# Mutating a minibinder against a DUF4102 domain-containing protein

A tryptophan on a β-strand is the landmark of this site on the target, a DUF4102 domain-containing protein from Pseudomonadota. Arginines lie near it, and a leucine-rich patch extends onto a neighbouring helix. An 82-residue minibinder covers this surface with its first and third helices.

Target sequence: MPLTDAKIRNTTAQDKRLKLSDGGGLYLLVMPSGVKWWRLKFRVNGKEKLLSLGVYPEVSLKDARNKRDAARKLLADGGGPQCQTSSGKSIWRREYV

Starting binder sequence: SSLQIKFITKQASIIDSLEKQGSKGFSIEKPKNELKKLLEKIKKSGEVSDEDFKELEKDFDDLIEFLKYTIERMKKKEEANQ

This is the structural model for those sequences.
């Protein structure tokens, strides 16, 4: 279900916020105001967190994907506080809804 | 809203700076204070609902946590490589 530029351009603001998912925790939030911004869902210590990656179209779909991958690399390289002993479950969880 | 856009764009630029610069010499304090000032301007502007403002506050808190976790781990990784 990855996004396309056509899908993004054709999505207009509604009365409620719209989430347009691209994968890997990345989604575009379309606000009722018309602002479209990139967010990345990630987890730290089992808690779901959100990272703002910029505003469409200043940050393009390609740019947002690159920013997602870079942020995910920082999280994985750092290993997060979930980087435990070898008996730990996961160093980093990637749960995307 | 132009203030919302500034806030979001500033957050993205801070993440990019950490990626490019690494943890050495990177301070959270200055960008944290800059983002707090933007949040206060957004609140006073009335441009966003109370509900949407809560979401911006969450974004701010999550960014700061992201920065703290990644910087701490980058420093430990650098020390381990010494």

All structures and outcomes here come from computational prediction and assessment of the interface, not from measurement. Each candidate is built on and compared with the template, the best design so far.

1. Y69T, in helix 3, is predicted to be tolerated. The tyrosine rests against target V44 and hydrogen-bonds to target N45, whereas threonine finds no lasting partner. Binder K58 meanwhile picks up target L50, which may offset the loss. The starting design remains the template.

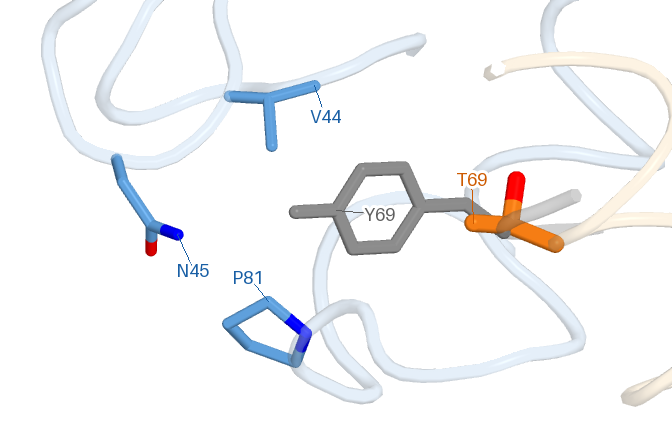
Y69T near target V44 and N45, with the old side chain in gray, the new one in orange and target residues in blue. These views use one predicted model apiece and draw its polar contacts as dashes; the text follows the consensus of the predictions, so the two can differ.

2. With D59S, computed binding goes up. This helix 3 aspartate forms a salt bridge with target R39 and a hydrogen bond with target S52. Serine gives up both and settles against the landmark tryptophan, W37. Binder E55 also reaches that ring, and binder Q11 gains a hydrogen bond to target S52. A small neutral group may suit this spot because it sheds water more cheaply than a carboxylate. This candidate becomes the template.

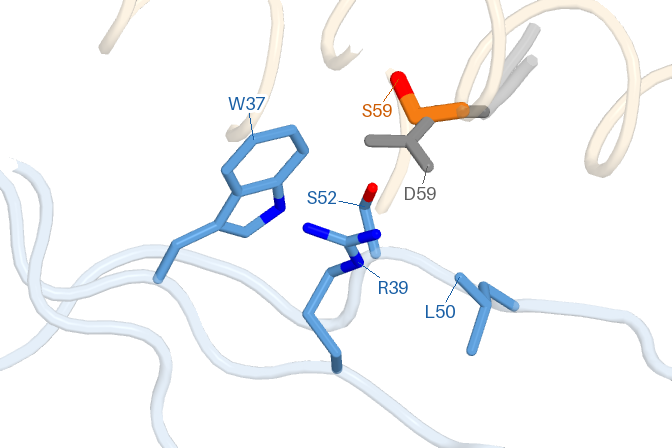
D59S among target W37, R39, L50 and S52.

3. Together, E55S, K58Y and R73Y are predicted to be severely damaging. All lie in helix 3. Serine 55 keeps target W37 but loses salt bridges to target R17 and R39, tyrosine 58 makes no stable contact, and position 73 shifts from target G78 and G79 to A76. The blame cannot be assigned to one mutation, and none is kept.

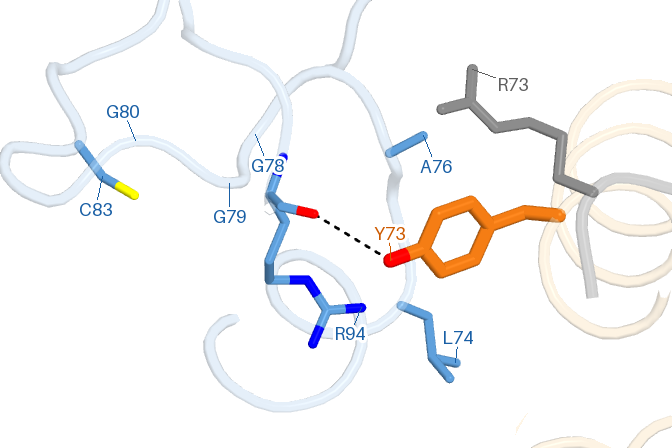
R73Y beside target L74, A76, G78 and G79.

4. E19R, T70V and R73K are jointly predicted to boost binding. In helix 1, arginine 19 retains target L74 but leaves A70. In helix 3, valine 70 meets the same leucine with a methyl in place of threonine's hydroxyl, plausibly a better nonpolar match. Lysine 73 trades target G78 and G79 for packing and a backbone hydrogen bond at A76. Binder F66 gains target A71, while binder D16 and D52 lose salt bridges to target K67 and R17. All three mutations enter the template, their separate contributions unresolved.

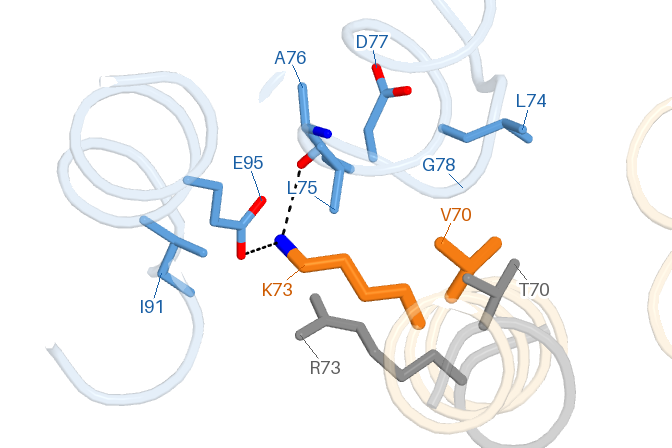
R73K and T70V next to target L74, L75, A76 and G78.

5. The reversion S59D is predicted to diminish binding. Aspartate recovers its bonds to target R39 and S52 but leaves W37, and binder T9 and Q11 lose hydrogen bonds to target E58 and S52. A salt bridge evidently need not repay what it displaces. The template keeps serine.

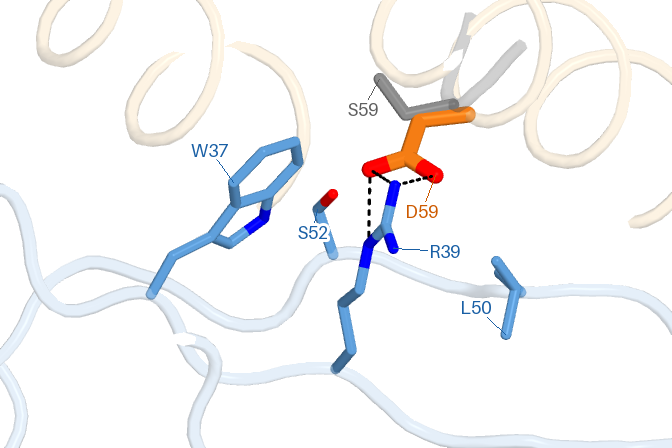
S59D with target W37, R39, L50 and S52.

6. D52L leaves computed binding about level. Either side chain leans from helix 3 onto target M31, so the more hydrophobic leucine finds no new partner. Binder I5 also slips off target V55, and binder Q11 loses its hydrogen bond. The mutation is not adopted.

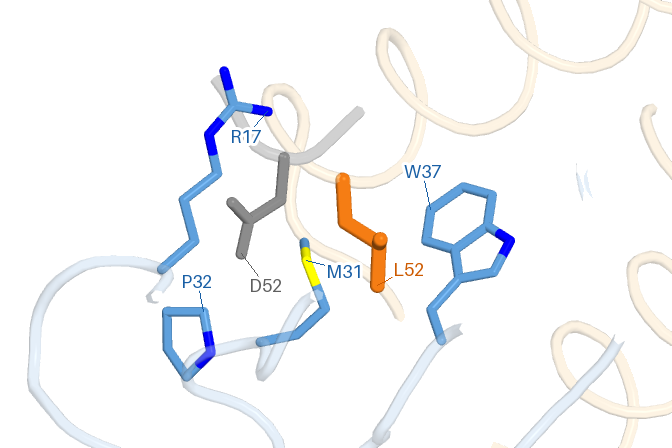
D52L near target R17, M31, P32 and W37.

7. The prediction for Y69I is that it is tolerated. Isoleucine holds target V44 but releases L75, whose backbone now hydrogen-bonds to binder K73. The aromatic ring appears dispensable here, though removing it brings no clear gain, and the template stands.

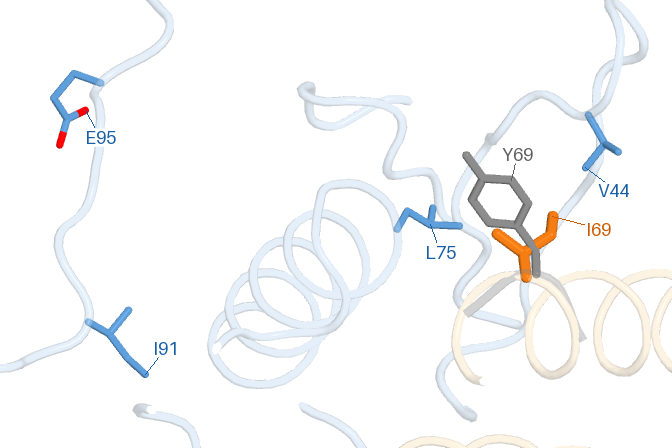
Y69I beside target V44 and L75.

8. Computed binding hardly moves with S2M. Neither residue, at the start of helix 1, has a steady contact with the target, so the added hydrophobic surface probably goes unused. The template retains serine.

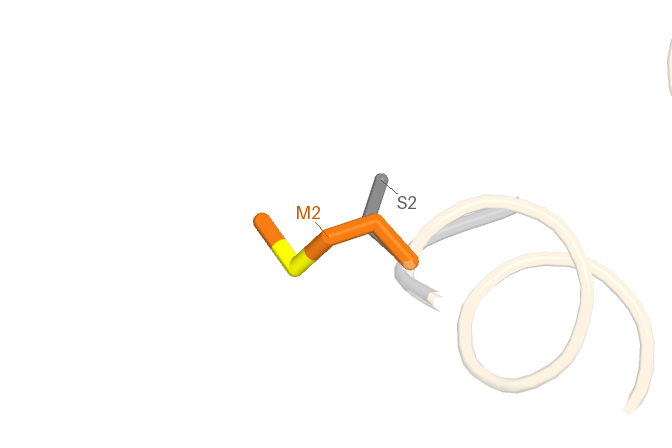
S2M, with no target residue close enough to be drawn.

9. Q21G, S59T and Y69I are predicted to be tolerated as a set. Position 21, in helix 1, stays off the target, and isoleucine 69 again keeps only target V44. Threonine 59 lies against target W37 as serine does, consistent with a preference for small neutral residues there. None is carried forward.

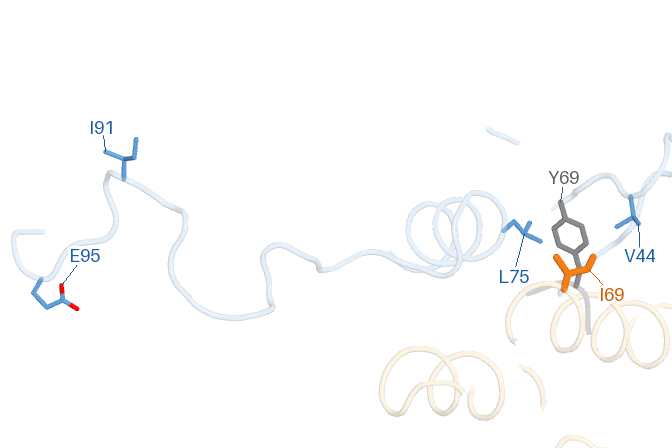
Y69I with target V44, L75, I91 and E95.

10. Computed binding goes down with I8M, K73F and M74N. In helix 1, methionine 8 keeps target W37 and V55, exchanges G54 for V35, and bonds through its backbone to target S52. Phenylalanine 73 lies along target D77 to G80's neighbours G78 and G79 but cannot replace lysine's hydrogen bond to A76, while asparagine 74 only grazes target G78. Binder T9 and Q11 lose hydrogen bonds too. These losses may outweigh the new packing, and the candidate is dropped.

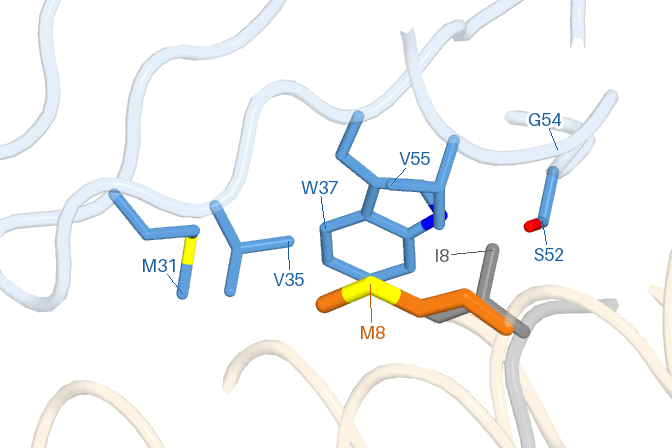
I8M among target V35, W37, S52, G54 and V55.

11. Combining Q4E, E55I and S59D is predicted to be damaging. Position 4, in helix 1, leaves target V35, and isoleucine 55 touches target R17 and W37 without salt bridges. Aspartate 59 again swaps target W37 for R39 and S52. Since S59D is unfavorable alone, it probably contributes here. The template is unchanged.

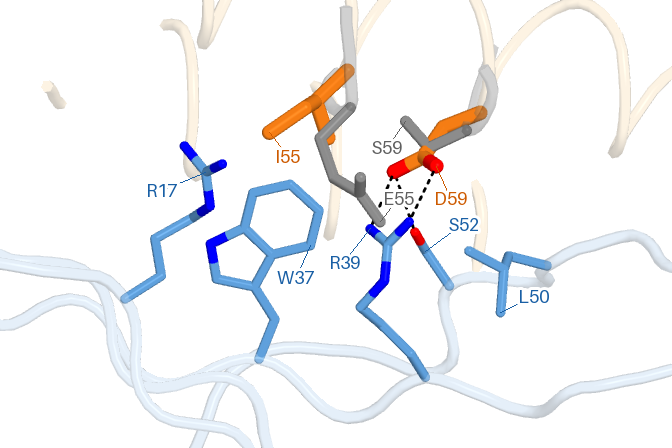
E55I and S59D facing target R17, W37, R39 and S52.

12. Q11M, D62E and F66V together are predicted to diminish binding. Methionine 11, in helix 1, touches target S52 without glutamine's hydrogen bond. In helix 3, glutamate 62 preserves the bond to the target L50 backbone but leaves K49. Phenylalanine 66 nestles among target F42, L51, A71, L74 and L75, of which valine reaches only F42. An underfilled hydrophobic pocket is a likely cause, though it is not tested alone. All three are discarded.

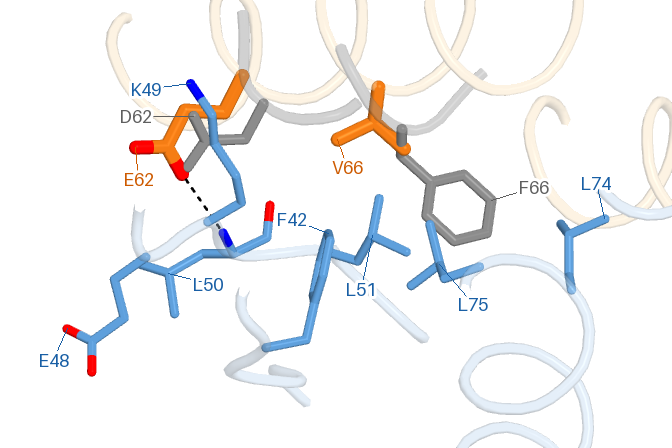
F66V and D62E with target F42, K49, L50, L51, L74 and L75.

13. With I15M, E55W and V70Y, computed binding goes down sharply. Methionine 15, in helix 1, still meets target L51. Tryptophan 55 lies against target R17, L29 and R39, forfeiting both salt bridges and the W37 contact. Tyrosine 70 spans target L74 and G78, while binder R19 and F66 both lose target L74, and F66 also loses A71. The bulky rings may disturb neighbouring packing. The template stays as it is.

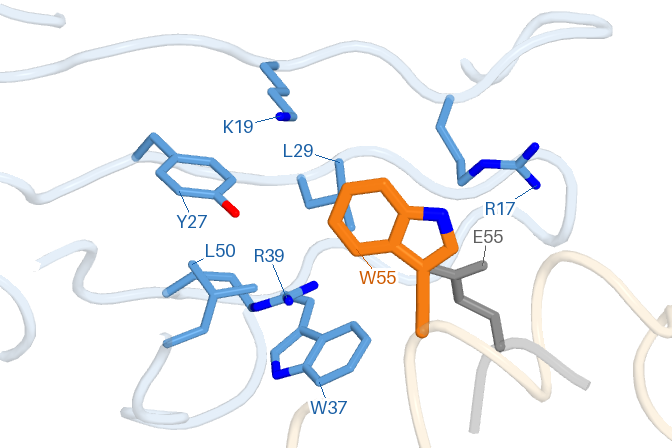
E55W amid target R17, L29, W37 and R39.

14. Restoring arginine through K73R is predicted to be tolerated. It packs less against target A76 but still hydrogen-bonds to that backbone, suggesting that either long, basic donor serves. Lysine remains in the template.

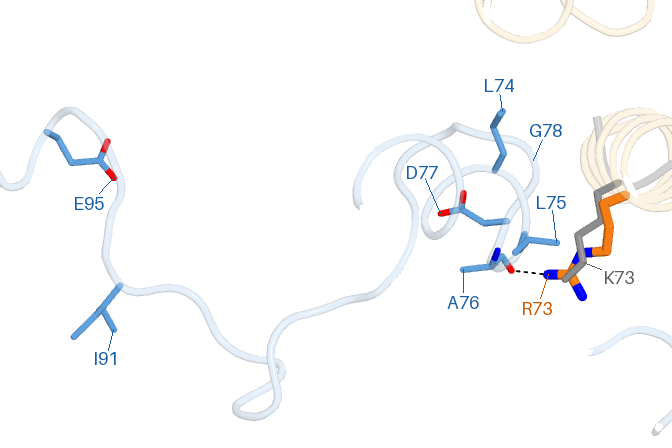
K73R near target L75, A76, D77 and G78.

15. I5A has little effect on computed binding. Isoleucine reaches from helix 1 to target V55, which alanine merely brushes, and binder D52 regains its salt bridge to target R17. The lost packing seems minor or compensated, and the mutation is not retained.

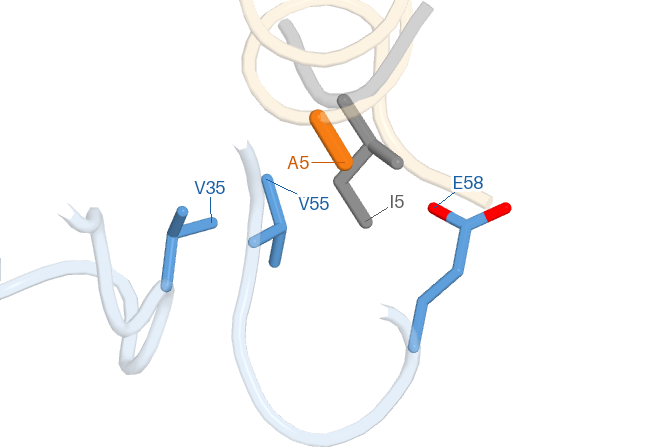
I5A beside target V35, V55 and E58.

16. E55A is predicted to be tolerated. Alanine stays against target W37 while the salt bridges to target R17 and R39 disappear. Those bridges apparently add little overall, so their loss alone is a poor explanation for candidates 3, 11 and 13. The template keeps glutamate.

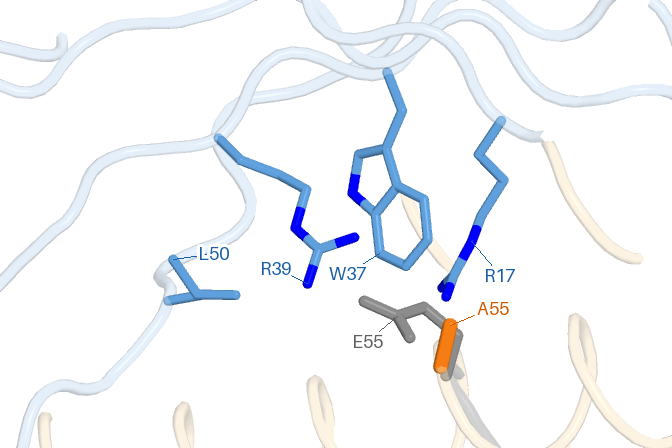
E55A with target R17, W37, R39 and L50.

The best design overall is candidate 4, carrying E19R, D59S, T70V and R73K. Its predicted binding is far better than that of the start, and its interface is modelled with confidence.

Final binder sequence: SSLQIKFITKQASIIDSLRKQGSKGFSIEKPKNELKKLLEKIKKSGEVSDEDFKELEKSFDDLIEFLKYVIEKMKKKEEANQ

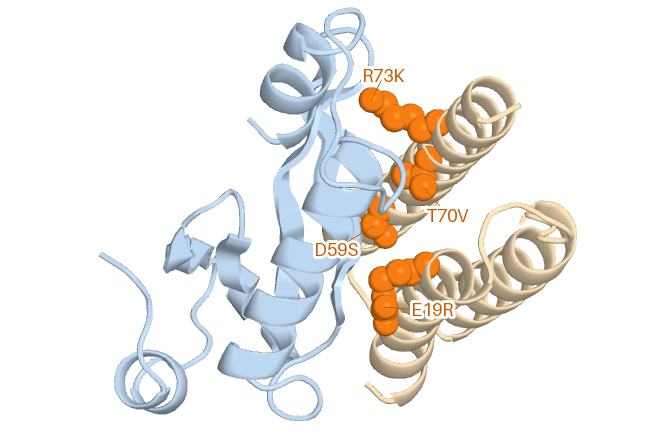
The final complex, with the target in pale blue, the binder in pale orange and side chains that differ from the start as orange spheres.

The predictions favor a binder that covers two nonpolar areas. Target W37 is surrounded by binder I8, E55, L56 and S59, and the clearest preference is for a small neutral residue, serine or threonine, at 59. The patch around target L74 takes binder F66 and V70, with R19 alongside. Combined mutations suggest a large hydrophobic residue at 66 and a compact one at 70. Hydrogen bonds accompany this packing, from binder Q11 to target S52, from binder D62 to the target L50 backbone, and from lysine or arginine at binder position 73 to the target A76 backbone.

Binder positions 2, 5, 52 and 69 accept the substitutions tried, and 55 accepts alanine. The predictions disfavor aspartate at 59 despite its salt bridge, along with combinations that shrink F66 or put aromatic rings at 55, 70 or 73.